Designing a nanobody against the biotinyl-binding domain of acetyl-CoA carboxylase 2

The target is this domain of human acetyl-CoA carboxylase 2: FEKENDPTVLRSPSAGKLTQYTVEDGGHVEAGSSYAEMEVMKMIMTLNVQERGRVKYIKRPGAVLEAGCVVARLE

The starting binder is a 118-residue nanobody: EVQLVESGGGLVQPGGSLTLSCAASGSTSSIDIMAWYRQAPGKKRELVAGINRGGSTNYADSVKGRFTISRDNAKNSVYLQMNSLRAEDTAVYYCAVLSSGGNAREHWGQGTLVTVSS

Predicted complex (target, then binder):
């Protein structure tokens, strides 16, 4: 049982770099939708939400991410 | 949870070929990156190849041109075709996945041994 999932706290799954958000700050997303993209292993992967809400940015595009760091929140 | 099962390892002669397979089961809908790592005795685990949901790939320099990663998203499976095998490719090969979902977590298989020897 790992450190638990609060679906409103959007964390990076891995070390890498935040390349862009796919929704504007304060923008609405539906459950399962992408909110951002990151570069890991020289490839792009999507970051998705588990619940609907409004995305509040915390990291900026270009930021270096560590595994488990908070990227954004859902409100 | 995601469970990963590797298969296809074994003993092979130098210059030979082998195909590794890894099947993911459980909570698989958010899997994005699937990858193969390897670890030889006394060495650090290293990335061999990765593939994202869209099919973009990355390879370690030591395996480019010899190994090919592919995936079947419908089966939640990733494959590593290994050609022109060398003694230096001897290692335990691990399947790993990264999920797009909320919790930051890598999932790892148990590993499959590849031995390249005469």
């Amino acid at each position: 049982f790992e450190k638990e999932n609060d679906p409103t706290v959007l964390r990076s799954p891995s070390a890498g770099k935040l390349t862009q958000y796919t929704v504007e700050d304060g923008g609405h997303v539906e459950a399962g939708s992408s909110y951002a993209e990151m570069e890991v292993m020289k490839m792009i992967m999507t970051l998705n939400v588990q619940e609907r809400g409004r995305v509040k940015y915390i990291k900026r595009p270009g930021a270096v991410l560590e595994a488990g760091c908070v990227v954004a929140r859902l409100e | 949870e995601v469970q990963l099962v590797e298969s296809g390892g074994g003993l092979v002669q130098p210059g030979g070929s082998l195909t590794l397979s890894c099947a993911a089961s459980g909570s698989t809908s958010s899997i994005d990156i699937m990858a193969w790592y390897r670890q030889a005795p006394g060495k650090k685990r290293e990335l061999v190849a990765g593939i994202n949901r869209g099919g973009s790939t990355n390879y370690a320099d030591s395996v480019k041109g010899r190994f090919t990663i592919s995936r079947d998203n419908a089966k939640n499976s990733v494959y590593l075709q290994m050609n022109s095998l060398r003694a230096e490719d001897t290692a335990v090969y691990y399947c790993a996945v990264l999920s797009s979902g909320g919790n930051a977590r890598e999932h790892w298989g148990q590993g499959t041994l590849v031995t390249v020897s005469s």

Numbering runs sequentially along each chain, not by an antibody scheme. All structures and binding outcomes here are computed predictions, not measurements.

The site centers on a greasy patch formed by target V40, M41, M43 and M45. Binder I33, in the CDR1 loop, lies across it, while binder A35, Y37 and L47 gather around target M41. In CDR2, N52 and N58 hydrogen-bond to the target backbone. CDR3 reaches toward target S12 to S14, T46 and N48.

The first variant is D32I/N58D/S100N. Binder D32 and S100 both hydrogen-bond to target T46, and N58 to the backbone of target M41. With these swaps, predicted binding suffers badly. No reliable pose emerges. Disturbing several polar anchors may be the cause, but no single swap can be blamed.

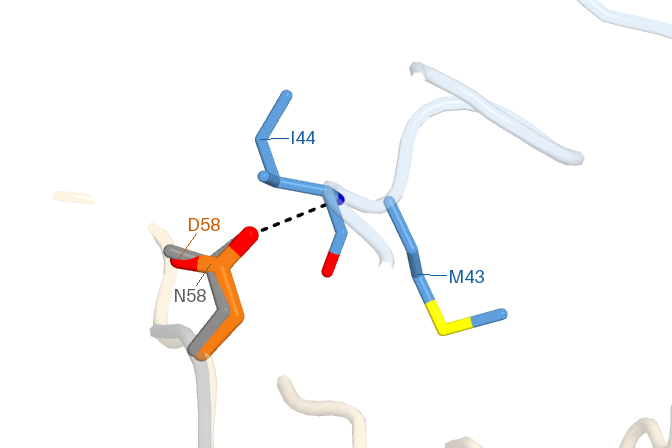
N58D near target M43 and I44, with the old binder laid onto the new pose (old side chain gray, new orange, target residues blue). Throughout, dashed lines are the polar contacts of just the one model drawn; the description keeps to bonds found in a majority of the models.

G102Q replaces a CDR3 glycine that only grazes target V9, R11, N48 and Q50. With it installed, the nanobody is expected to be an inferior binder. The glutamine hydrogen-bonds to the backbone of target P7, V9 and Q50, but binder A35 loses target M41. The added bonds may not repay the loss of glycine's flexibility.

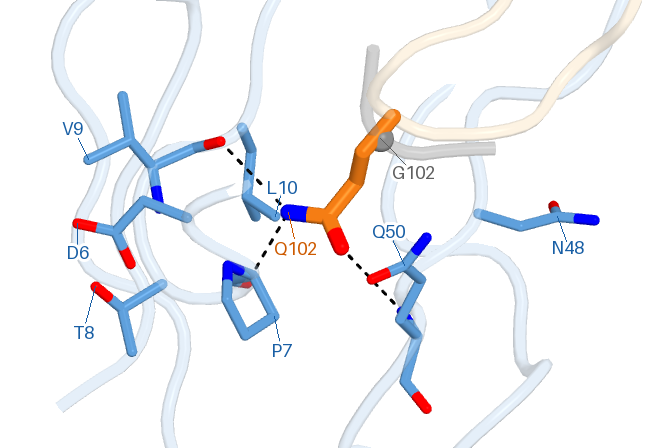
G102Q with target D6 to L10, N48 and Q50.

S56Y enlarges a CDR2 serine at the fringe of target M43. Carrying it, the binder forms a weaker predicted interaction than the running best, still the starting design. The ring rests on M43, but binder A35 and L98 lose target M41 and S14, respectively. A gain at the rim seems to unsettle the center.

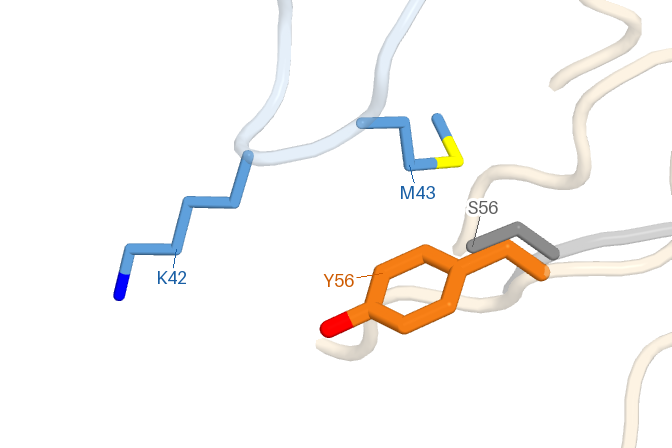
S56Y beside target K42 and M43.

I51A/R105H changes a CDR2 residue that skims target M43 and a CDR3 residue that skims target P13. Once both swaps are made, the modeled interaction is undermined. Neither new side chain makes much contact, and binder N58 slips off target K42. Position 51 usually faces a nanobody's core, so alanine might leave CDR2 poorly supported, though its effect is not isolated.

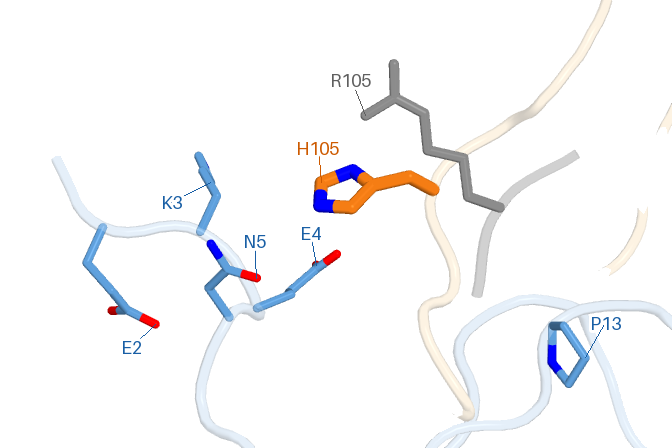
R105H with target E2 to N5 and P13.

N103I/A104F/R105H alters CDR3, where A104 sits against target S12 and P13 and its neighbors make only glancing contact. The predicted effect is negligible. I103 meets target N5 and F104 adds target R11, while binder Y37 and L98 lose target M41 and V40, respectively. The gains and losses may cancel.

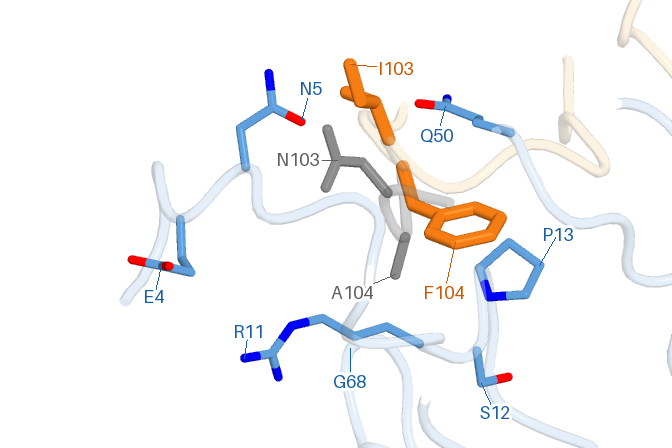
A104F and N103I among target N5, R11, S12 and P13.

S99L swaps a CDR3 serine that brushes target P13 and M45. This binder is predicted to be tighter and becomes the running best. The leucine is no more engaged than the serine, and binder Y37 loses target M41, so the contacts do not explain the gain.

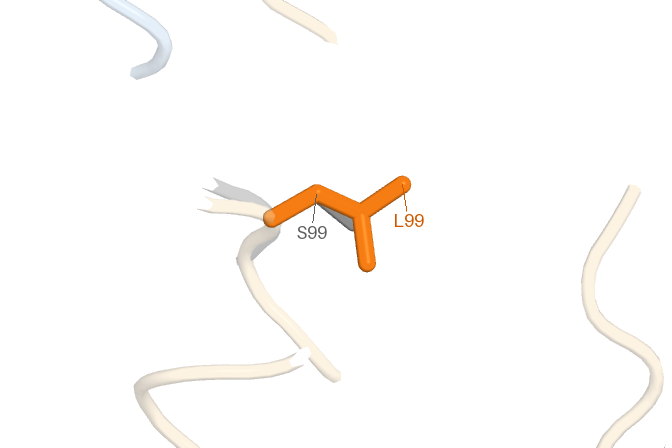
S99L, with no target residue close enough to be drawn.

Building on S99L, the next variant is S100M/G102S/N103D. Binder S100 hydrogen-bonds to target T46 and N48, while the other two lie at the margin. Here, predicted binding suffers severely, and no dependable pose is found. Methionine cannot replace a small hydroxyl's hydrogen bonds, which is a plausible cause, though the accompanying swaps could contribute.

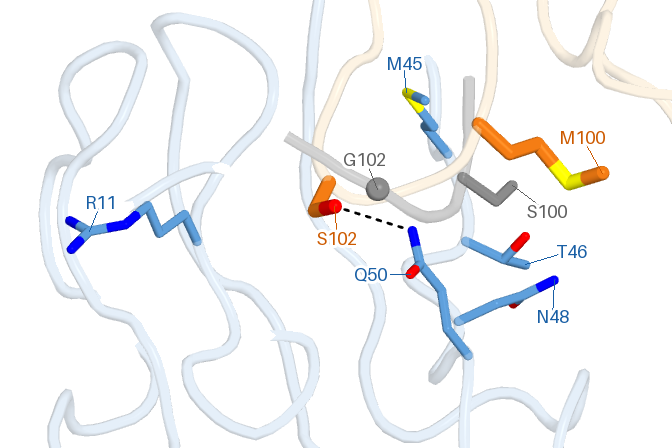
S100M and G102S near target R11, M45, T46, N48 and Q50.

N103G removes a side chain that hardly reaches target E4 and N5. With it installed, the nanobody is expected to be an equivalent binder, and the swap is not kept. Binder Y37 regains target M41 and binder G102 bonds to the backbone of target N48. Meanwhile, binder D32 loses a bond to target T46 and binder N58 leaves target M43, suggesting an even trade.

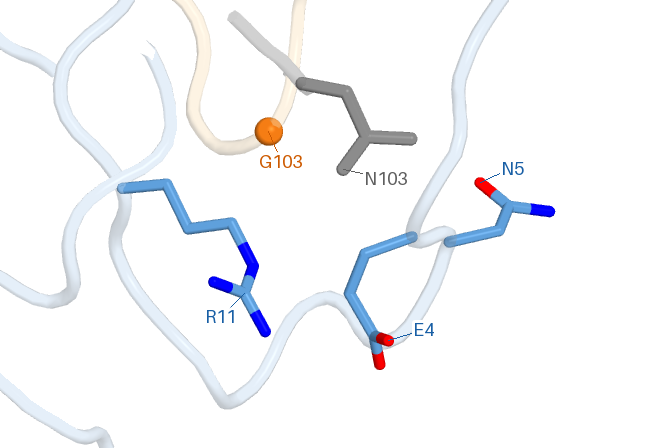
N103G with target E4, N5 and R11.

G50Y/N103Y puts tyrosines at two lightly engaged positions, G50 in CDR2 near target M43 and N103 near target E4 and N5. Carrying both, the binder forms a far weaker predicted interaction than the running best. Its placement is uncertain. Glycine 50 may leave room for the target's methionines that a ring would fill.

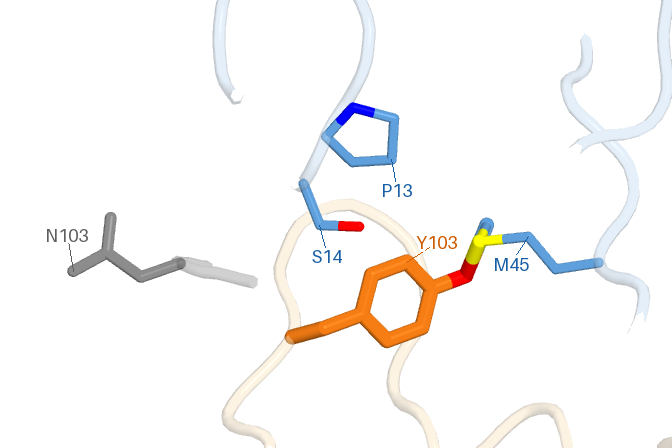
N103Y near target P13, S14 and M45, with the old binder laid onto the new pose.

I33M/S100H changes both the isoleucine spanning the target's greasy patch and the serine bonded to target T46 and N48. Once these swaps are made, the modeled interaction is greatly weakened, with no trustworthy pose. Either could be responsible, since methionine is floppier than isoleucine and histidine much bulkier than serine.

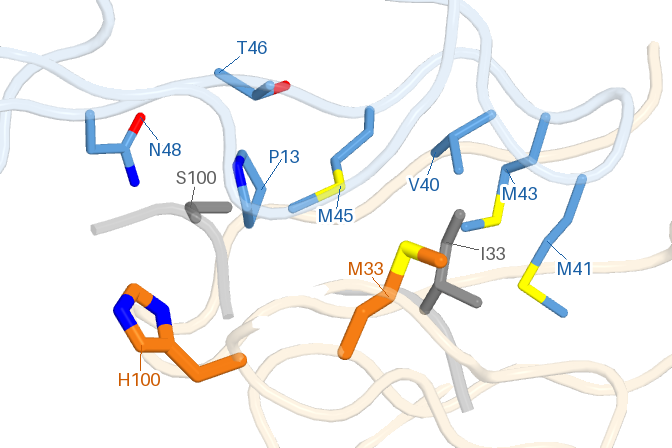
I33M and S100H with target V40, M41, M43, M45, T46 and N48.

Next comes D32G/L98I/A104S. Binder D32 touches target M45 and bonds to T46, binder L98 contacts target S14, V40 and M45, and binder A104 now rests on target A67. The computed verdict is favorable, and all three join S99L in the running best. I98 lies against target P13, S14 and M45, while G32 and S104 make little contact. Binder Y37 recovers target M41, and binder N103 gains bonds to the backbone of target D6 and V9. The loops may settle better, but the credit belongs to the set.

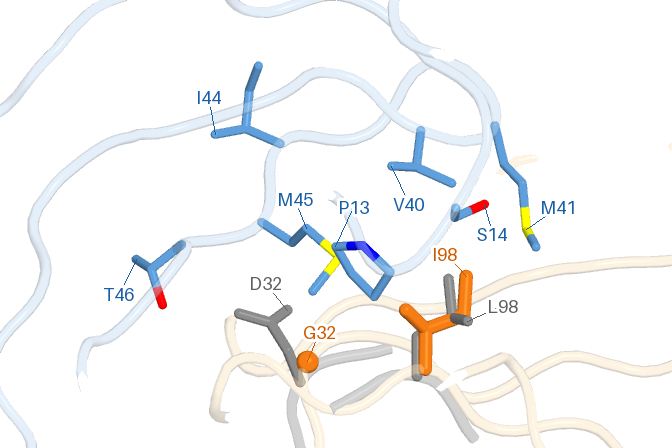
L98I and D32G with target P13, S14, V40, M45 and T46.

I51W enlarges the CDR2 isoleucine that skims target M43. This binder is predicted to be much looser than the running best. Tryptophan still scarcely reaches M43, and contacts are even gained elsewhere, so the interface does not explain the drop. As with alanine here, the trouble may lie in the nanobody's own packing.

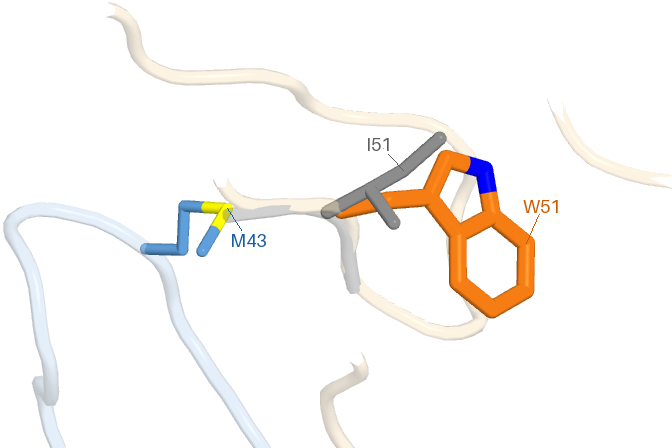
I51W beside target M43.

E106M replaces a CDR3 glutamate that hydrogen-bonds to target S14. Predicted binding is essentially unaffected, and the running best stands. Methionine only grazes target P13 and M41. Binder N103 loses bonds to the target backbone, perhaps offset by new CDR3 contacts with target R11, N48 and Q50.

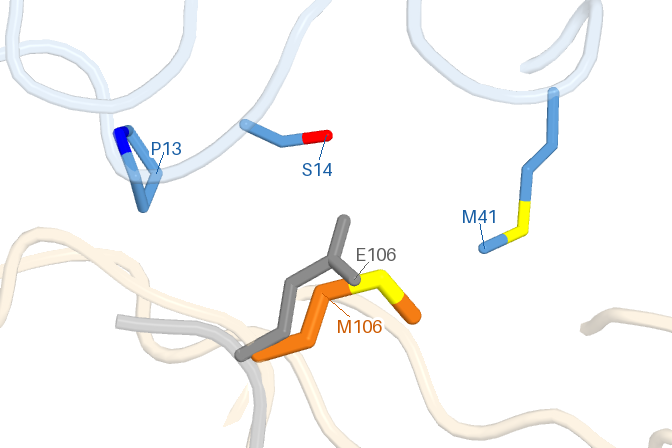
E106M near target P13, S14 and M41.

G50Y/G101S/E106L changes that same glutamate and two glycines lying loosely by target M43 and N48. With these installed, the nanobody is expected to be a far inferior binder, and it cannot be placed with confidence. Both variants containing G50Y fare this way, which supports crowding at position 50 without isolating it.

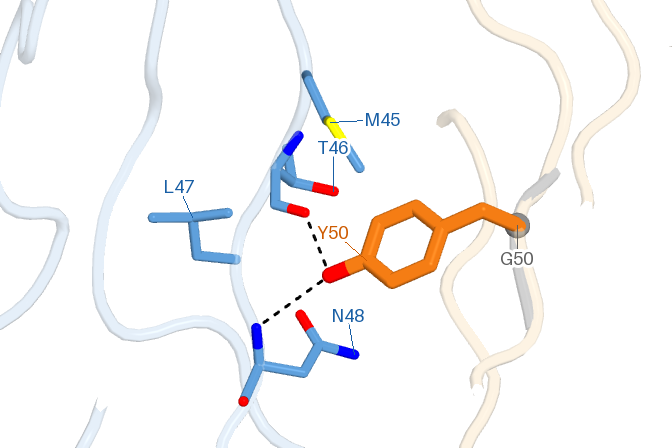
G50Y near target M45 to N48, with the old binder laid onto the new pose.

N103G/E106M removes the asparagine now bonded to the backbone of target E4, D6, V9 and R11, along with the glutamate bonded to target S14. Carrying the pair, the binder forms a stronger predicted interaction than the running best, and both swaps are kept. Binder M106 and S104 make backbone-to-backbone hydrogen bonds with target P13 and G68, respectively, and S104 also leans on target R11. Each swap is neutral alone, although N103G is tried alone only on an earlier design. Together they may free CDR3 to lie along the target's backbone.

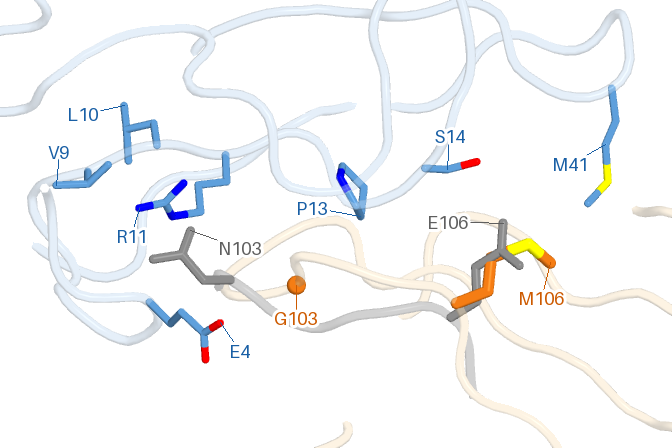
N103G and E106M with target E4, V9, R11, P13, S14 and M41.

The overall best carries D32G/L98I/S99L/N103G/A104S/E106M and is predicted to bind far better than the start, in a confidently modeled pose: EVQLVESGGGLVQPGGSLTLSCAASGSTSSIGIMAWYRQAPGKKRELVAGINRGGSTNYADSVKGRFTISRDNAKNSVYLQMNSLRAEDTAVYYCAVILSGGGSRMHWGQGTLVTVSS

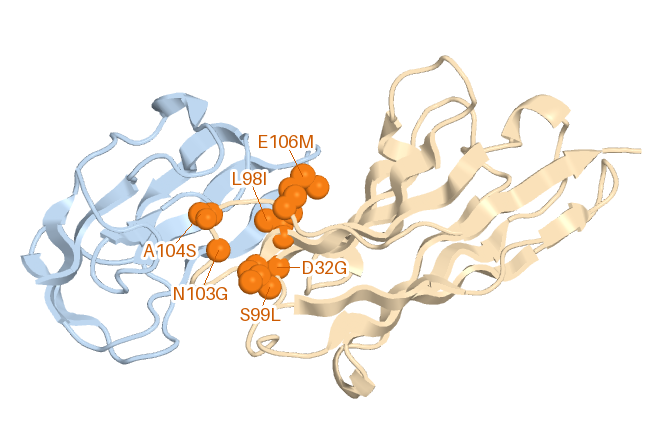
The whole final complex, with the target pale blue, the binder pale orange and the side chains that differ from the start as orange spheres.

The predictions favor a hydrophobic cradle for the target's methionine patch, with binder I33 across it, A35, Y37 and L47 around target M41, and a branched aliphatic residue at 98 against target M45. Compact polar side chains hold the edges: binder N52 and N58 bond to the backbone of target I44 and M41, and S100 bonds to target T46 and N48. In CDR3, the predictions favor leucine at 99 and, in combination, small residues at 103 and 104 with methionine at 106, where the loop pairs with target P13 and G68 through its backbone. Aspartate at binder position 32 appears dispensable.

The predictions argue for keeping binder I51 and against bulk at 56 and 102. They also disfavor larger residues at 50 and 100, though that evidence comes only from combined swaps. Extra contacts at the rim are no guarantee of better predicted binding, especially when packing on the central patch is lost.